# Nanobody design against ribosome assembly RNA-binding protein YhbY

The target is YhbY from a Marinimicrobia bacterium.

Target sequence: MNLTSKQRKFLKSKAHHLKPKVLIGKNNISEGVISSIDDSLNTNELIKVRFHEGKVTEDRKKMLADSLKCQVVGCIGKILILFRQNQDKDKQKIKI

Starting nanobody, numbered sequentially like the target: QVQLVESGGGSVQAGGSLRLSCAASGRFDNIEYIAWFRQAPGKERENVAVILLDTGKIYYAESVKGRFTISRDNAKNTVYLQMNSLKPEDTAVYYCAALKIRVGRYDPRGLTFYWGQGTQVTVSS

Computed backbone of the complex, before any changes:
């Protein structure tokens, strides 16, 4: 579950060209937002999501990571980089 | 599959309190969390509070922090929402939800929400 510093650098580099796929409002994570992030992680493994309003607190980042069983690779302003590798090796797109 | 039944809704004056219960039964395999959501007329359903079943970690919506408390009784398979200092803005249908994620297996059919029927909470001025 924990990423090393080397793995984080690698994933940040691979995420450089990505565009945010999901907007997260100032309130809590909605069913639609959680489903969208899960679908994107299943498809791409490495994604960017954007907080539209509100503070990007450690609690909000941790809630996302815990709820979706994913890792926070980094945060740039209101953009969060998330990673969840597929459990099925045949479907893995990103090797770490 | 898991089945959820909410109770404890009703009408209360502003400043008052209510305690909602979510009785869970059936199969709990791969359930990640139990949560309370609410839906006011004309609005989308929004998360209010979450309790993670594996760690017991608790998260709240900013609008209810300090006023609402989520808890669970594992012996009764029941999750509670204690709502204090209620405001008219808290008026909504409150839903209990369970989130199932298939992890650790090669068959990731993804994320499934199981919903209760909802219980009405009305807060008058």
């Amino acid at each position: 579950m924990n990423l090393t510093s080397k793995q984080r650098k690698f994933l940040k580099s691979k995420a450089h060209h990505l565009k945010p796929k999901v907007l997260i409002g100032k309130n809590n994570i909605s069913e639609g937002v959680i489903s969208s992030i899960d679908d994107s992680l299943n498809t791409n493994e490495l994604i960017k999501v954007r907080f539209h309003e509100g503070k990007v607190t450690e609690d909000r980042k941790k809630m996302l990571a815990d709820s979706l069983k994913c890792q926070v690779v980094g945060c740039i302003g209101k953009i969060l980089i998330l990673f969840r590798q597929n459990q099925d090796k045949d479907k893995q797109k990103i090797k770490i | 599959q898991v089945q959820l039944v909410e109770s404890g809704g009703g009408s209360v004056q502003a400043g008052g309190s209510l305690r909602l219960s979510c009785a869970a039964s059936g199969r709990f395999d791969n359930i990640e969390y139990i949560a309370w959501f609410r839906q006011a007329p004309g609005k989308e359903r929004e998360n209010v509070a979450v309790i993670l079943l594996d760690t017991g970690k608790i998260y709240y919506a900013e609008s209810v922090k300090g006023r609402f408390t989520i808890s669970r009784d594992n012996a009764k398979n029941t999750v509670y929402l204690q709502m204090n200092s209620l405001k008219p803005e808290d008026t909504a249908v409150y839903y209990c939800a369970a989130l199932k994620i298939r992890v650790g297996r090669y068959d990731p059919r993804g994320l499934t929400f199981y919903w209760g029927q909802g219980t009405q909470v009305t807060v008058s001025s």

All structures and binding changes here come from computational prediction, not from lab measurement.

## 1. Binder positions 57 and 59

The CDR2 edits are K to R at position 57 and Y to K at position 59. K57 forms a salt bridge with target D66, while Y59 hydrogen-bonds to D66 and rests against target K62 and M63.

Predicted affinity falls sharply, and the starting design remains the reference. The mutant cannot be placed reliably. Arginine keeps the charge, so losing the tyrosine is the likelier cause, though the edits are not separated.

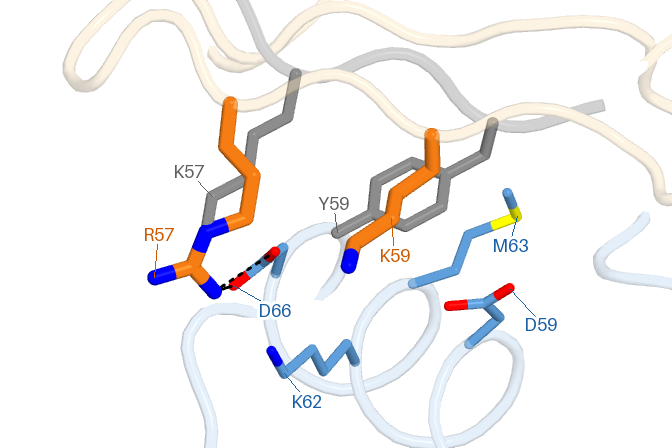
Y to K at position 59 and K to R at position 57 near target D59, K62, M63 and D66, with old side chains gray, new ones orange and target residues blue. Throughout, dashed lines are the polar contacts of just the one model drawn; the discussion ignores those that don't recur across predictions.

## 2. Binder positions 104 and 111

In CDR3, the edits are G to N at position 104 and L to Y at position 111. G104 grazes target Q87, and L111 lies against target I34 and D38.

The pair is predicted to destabilize the complex and is dropped. With the binding geometry uncertain, neither edit can be singled out.

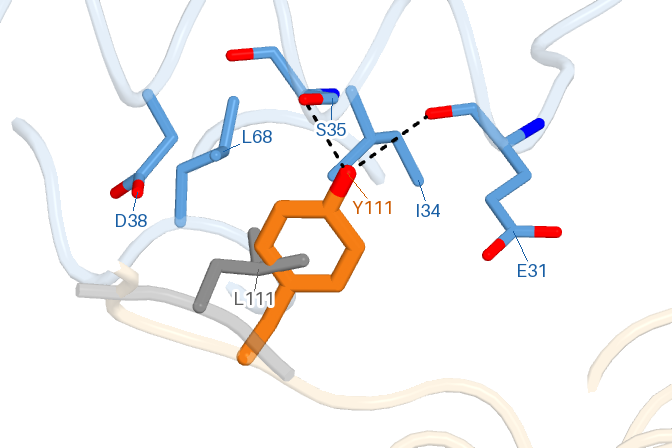
L to Y at position 111, with target E31, I34, S35, D38 and L68.

## 3. Binder position 111

This mutant carries only L to Y at position 111, replacing the leucine beside target I34 and D38.

Predicted affinity decreases steeply, so leucine stays. No dependable arrangement emerges, but a long, rigid ring may fit poorly where leucine meets the target helix.

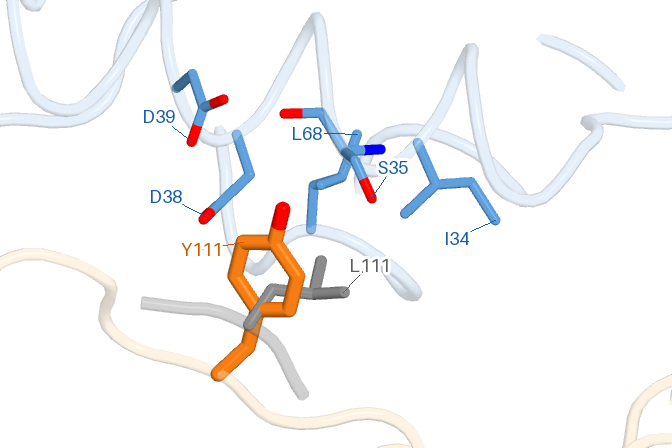
L to Y at position 111, overlaid on the reference pose near target I34, S35, D38, D39 and L68.

## 4. Binder positions 111 and 113

The edits are L to I at position 111 and F to S at position 113. Both original residues contact target I34, with L111 also reaching D38 and F113 reaching E31.

Predicted affinity falls, and the reference stands. The new contacts are unresolved. Changing the branching of one side chain while removing the other's ring probably leaves I34 less well covered.

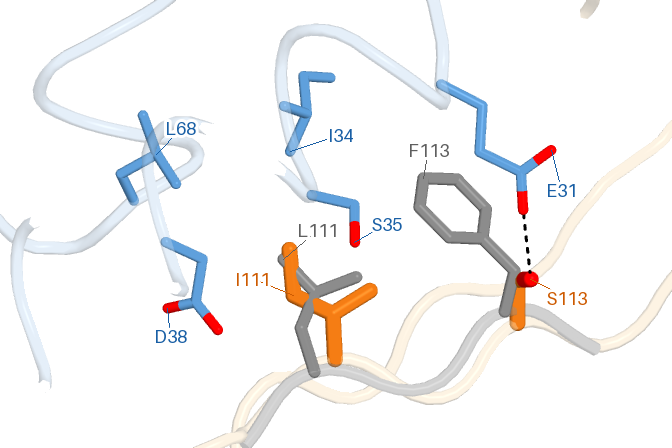
L to I at position 111 and F to S at position 113, with target E31, I34, S35, D38 and L68.

## 5. Binder position 59

The edit is Y to W at position 59. The tyrosine lies across target K62 and M63 and hydrogen-bonds to D66.

Tryptophan is predicted to destabilize the complex severely and is not kept. Its placement is uncertain. Being aromatic seems insufficient here: the site may need both tyrosine's size and its hydroxyl.

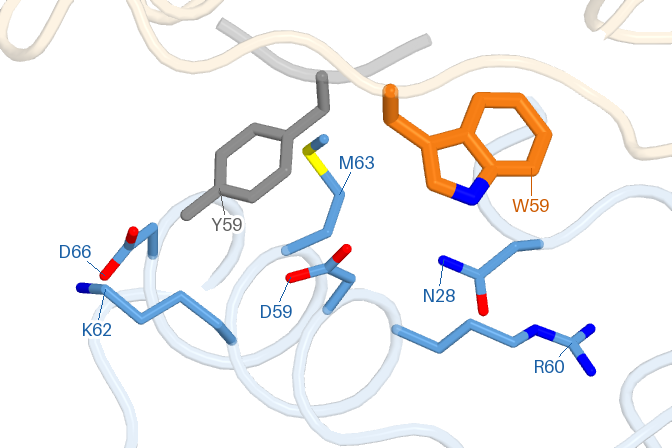
Y to W at position 59, with target N28, D59, R60, K62, M63 and D66.

## 6. Binder positions 104 and 111

This mutant combines G to F at position 104 with L to F at position 111. The glycine skims target Q87, and the leucine contacts target I34 and D38.

Predicted affinity decreases, and both edits are discarded. The model finds no convincing fit. A ring at 111 may again be unsuitable, although losing glycine's flexibility could also contribute.

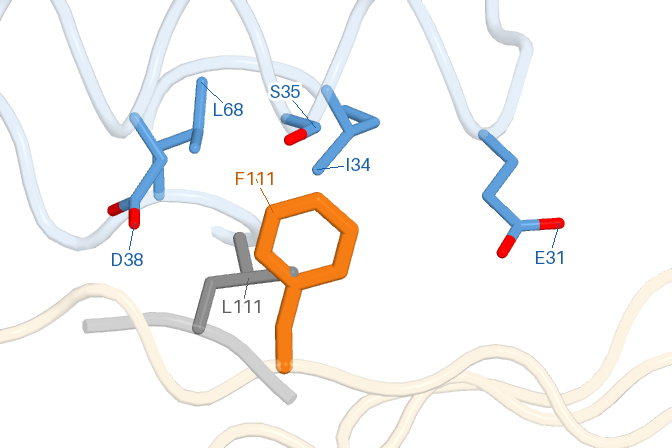
L to F at position 111, with target E31, I34, S35, D38 and L68.

## 7. Binder position 52

The edit is L to H at position 52, where the CDR2 leucine sits against target D66.

The swap is predicted to destabilize the complex, so L52 stays. Histidine could in principle hydrogen-bond to aspartate, but no trustworthy structure shows this. The leucine's nonpolar shape may matter more.

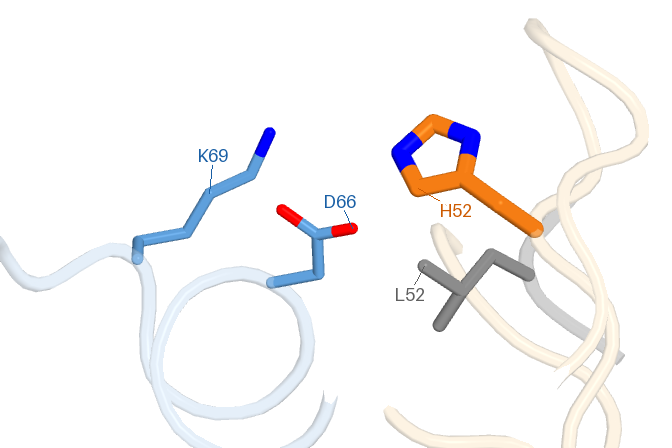
L to H at position 52, with target D66 and K69.

## 8. Binder positions 50 and 59

The edits are V to F at position 50 and Y to E at position 59. V50 touches target M63, and Y59 contacts target K62, M63 and D66.

Predicted affinity falls, leaving the reference unchanged. The docking is unclear. Glutamate removes the ring and could repel D66, which would explain the loss without implicating F50.

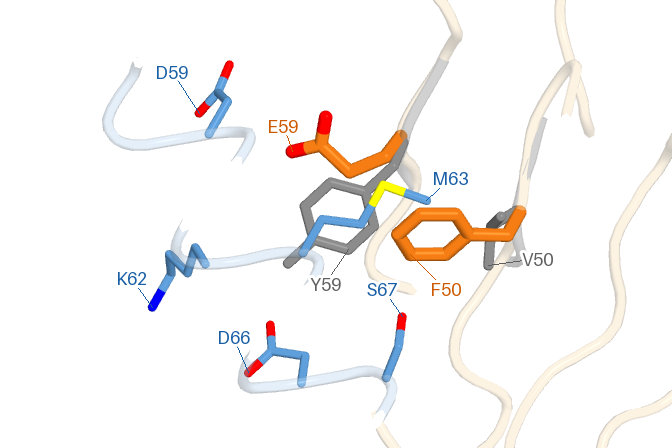
Y to E at position 59 and V to F at position 50, overlaid on the reference pose near target D59, K62, M63, D66 and S67.

## 9. Binder positions 32 and 108

This mutant has E to H at position 32 and P to G at position 108. E32, in CDR1, forms a salt bridge with target K69. P108, in CDR3, has no persistent target contact.

Predicted affinity rises, and this mutant becomes the reference. H32 hydrogen-bonds to the backbone of target D66 and lies against S67 and K69, while binder W115 loses its hydrogen bond to target E31. G108 makes no lasting contact but may relax the loop. Either edit could be responsible.

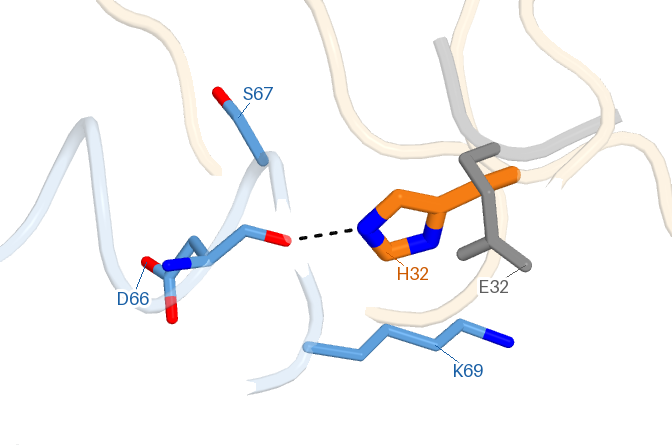
E to H at position 32, with target D66, S67 and K69.

## 10. Binder positions 103 and 113

The edits are V to K at position 103 and F to S at position 113. In the reference, V103 contacts target K69 and R84, and F113 covers target E31 and I34.

Together they are predicted to destabilize the complex greatly, and neither is kept. The binder shifts: K103 loses steady contact, and S113 hydrogen-bonds to E31 but leaves I34. Binder N47 loses its backbone bond to target I29, though binder D54 gains a salt bridge with K69. Charge repulsion at 103 and lost nonpolar contact at 113 are both plausible causes.

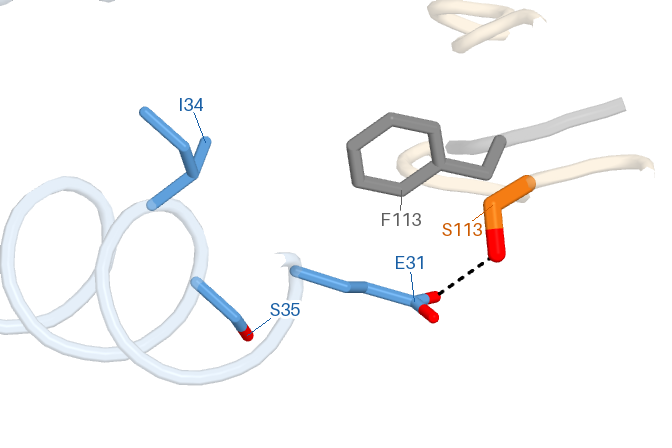
F to S at position 113, with target E31, I34 and S35.

## 11. Binder position 99

The edit is L to N at position 99, a CDR3 residue that only brushes target S67.

Predicted affinity increases, making this the new reference. N99 touches S67 just as lightly, but the backbone of binder L111 gains a hydrogen bond to target D38. The benefit may be indirect, with a small polar residue letting CDR3 settle better.

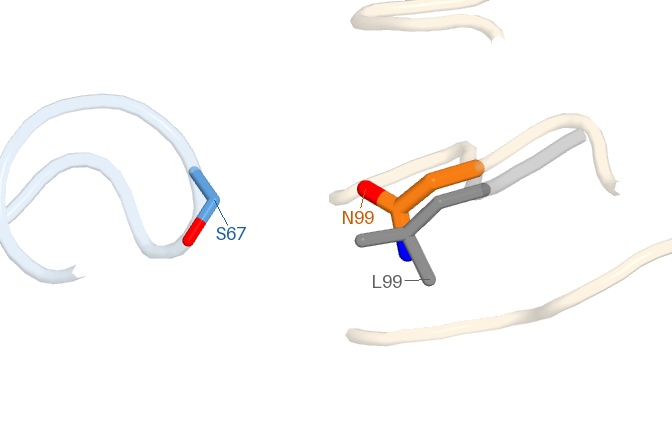
L to N at position 99, with target S67.

## 12. Binder positions 104 and 108

The edits are G to N at position 104 and G to P at position 108, the latter restoring the starting residue. G104 skims target N86, Q87 and D88, and G108 skims target D39.

Predicted affinity falls steeply, so both glycines stay. The mutant has no well-defined placement. CDR3 may need backbone angles that glycine allows, at one or both positions.

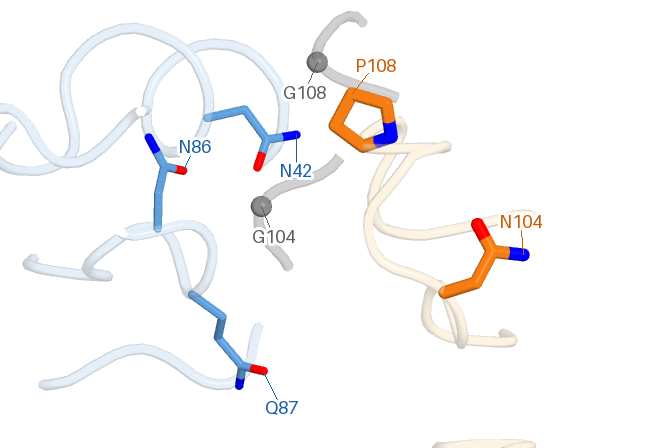
G to P at position 108 and G to N at position 104, overlaid on the reference pose near target N42, N86 and Q87.

## 13. Binder position 99

The edit is N to F at position 99, where asparagine lightly touches target S67.

Predicted affinity decreases, and N99 is retained. F99 does reach target I34, so the contacts alone do not explain the loss. Since asparagine also outperforms leucine, this position may disfavor nonpolar bulk.

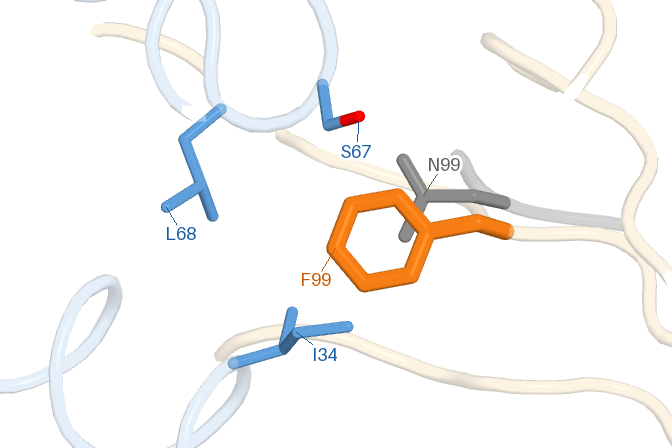
N to F at position 99, with target I34, S67 and L68.

## 14. Binder positions 50 and 107

This mutant pairs V to F at position 50 with D to G at position 107. V50 now only grazes target M63, and D107 has no regular target contact.

The pair is predicted to stabilize the complex and becomes the reference. The binder shifts, with F50 lying against target M63 and S67 and G107 brushing target K91. Binder N47 loses contact with M63, and binder F113 with target E31. The ring may fill space that valine leaves open, but added loop flexibility could also account for the gain.

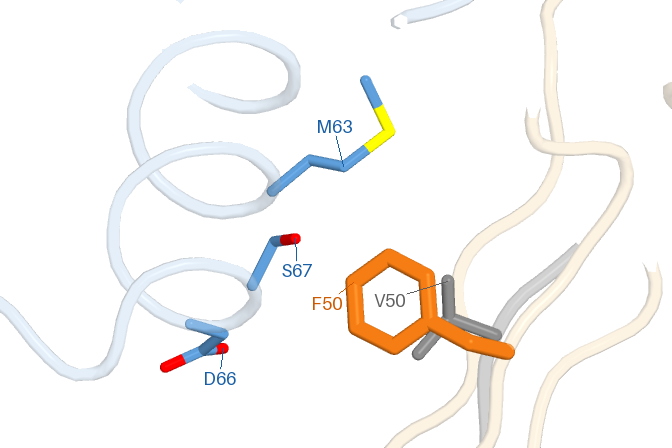
V to F at position 50, with target M63, D66 and S67.

## 15. Binder position 99

N to F at position 99 is now made alongside F50 and G107. N99 still just touches target S67.

Once more, predicted affinity falls and asparagine stays. F99 again contacts target I34, suggesting that this contact does not repay the cost of the ring in either background.

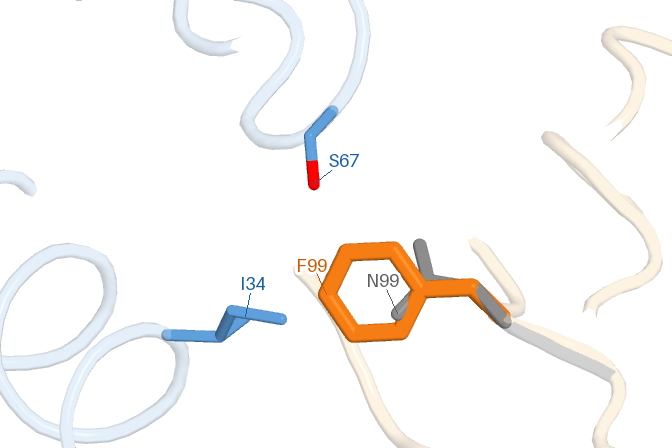
N to F at position 99, with target I34 and S67.

## 16. Binder positions 52 and 110

The edits are L to N at position 52 and G to R at position 110. L52 rests against target D66, and G110 skims target D38, N42 and R84.

This mutant is predicted to destabilize the complex and is set aside. N52 hydrogen-bonds to D66, R110 only brushes D38 and N42, and the backbone of binder R109 bonds to N42. However, binder H32 loses its bond to the D66 backbone, and binder L111 leaves target L68. Those losses may outweigh the new bonds.

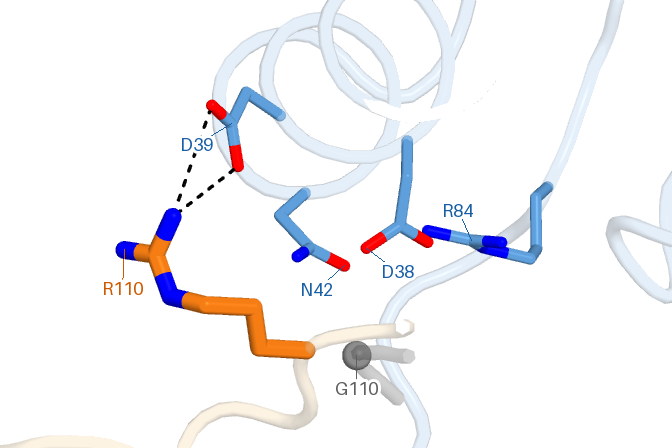
G to R at position 110, with target D38, D39, N42 and R84.

## 17. Binder position 52

Here L to N at position 52 is made alone, replacing the leucine against target D66.

Predicted affinity decreases sharply, and the reference holds. N52 hydrogen-bonds to D66 but no longer sits snugly against it. Binder N47 regains target M63, while the bond from binder H32 to the D66 backbone again disappears. As with histidine, a polar group seems a poor substitute for leucine's fit.

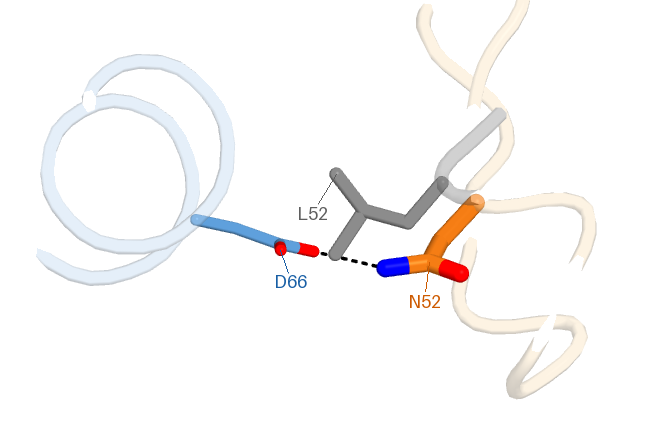
L to N at position 52, with target D66.

## 18. Binder positions 33 and 102

The edits are Y to V at position 33 and R to G at position 102. Y33, in CDR1, lies against target S67 and hydrogen-bonds to it. R102 has no consistent target contact.

Predicted affinity falls markedly, and both edits are rejected. Neither new residue holds a contact. Valine lacks the reach and hydroxyl to engage S67, which is the likelier cause, though G102 could also alter CDR3.

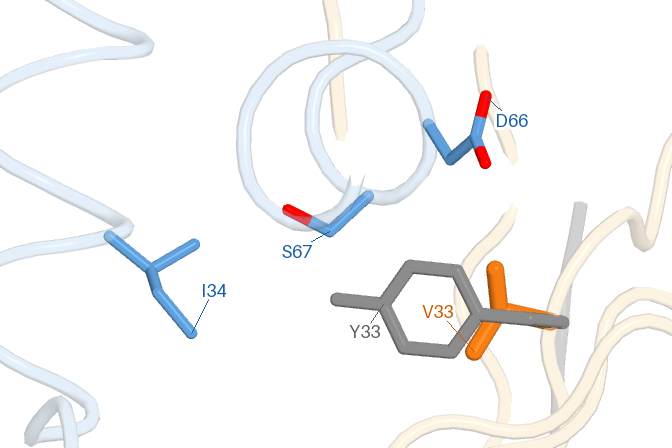
Y to V at position 33, with target I34, D66 and S67.

## 19. Binder position 106

The edit is Y to S at position 106, where the CDR3 tyrosine grazes target N86 and K91.

Predicted affinity is essentially unchanged, and the reference is kept. S106 brushes the same residues along with target N42 and T43. This peripheral position probably contributes little.

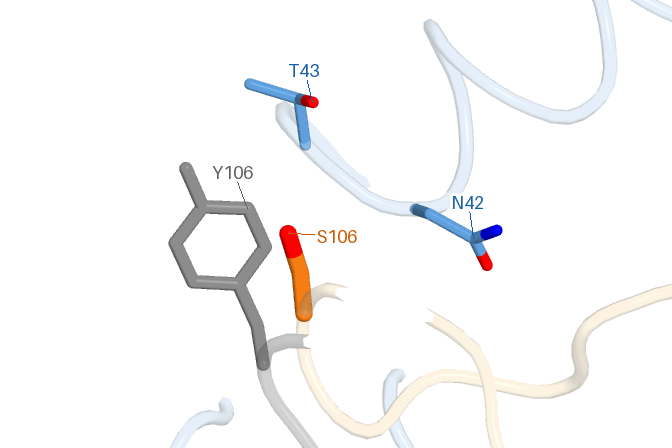
Y to S at position 106, with target N42 and T43.

## Final design

Mutant 14 is the best overall, with a confidently modelled interface and predicted affinity far above the start. It carries H32, F50, N99, G107 and G108.

Final sequence: QVQLVESGGGSVQAGGSLRLSCAASGRFDNIHYIAWFRQAPGKERENVAFILLDTGKIYYAESVKGRFTISRDNAKNTVYLQMNSLKPEDTAVYYCAANKIRVGRYGGRGLTFYWGQGTQVTVSS

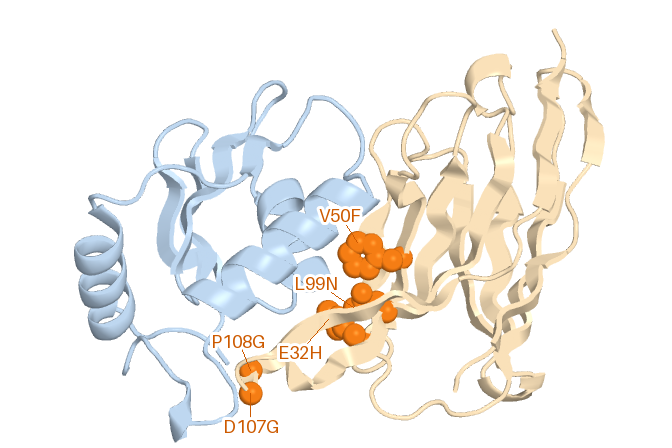
The final complex, with the target pale blue, the binder pale orange and side chains that differ from the start as orange spheres.

## What the predictions favor

Along the target helix from K62 to S67, the predictions favor tyrosine at binder positions 59 and 33, each combining ring contact with a hydrogen bond, and leucine at 52 against target D66. Binder H32 bonds to the D66 backbone and F50 covers target M63 and S67, though neither edit is tested alone.

Target I34 and D38 appear to suit nonpolar binder residues, with leucine at 111 and phenylalanine at 113. The binder framework also takes part: R45 and N47 make backbone bonds to target E31 and I29, and K65 forms a salt bridge with target D59. Within CDR3, the models favor small, polar N99, and the best design has glycines at 104, 107 and 108, whose individual effects are unresolved.

The predictions argue against replacing binder Y59 or Y33, putting polar residues at 52, or putting rings at 99 or 111. An added hydrogen bond or nonpolar contact is not enough by itself, since several mutants gain one while predicted affinity falls.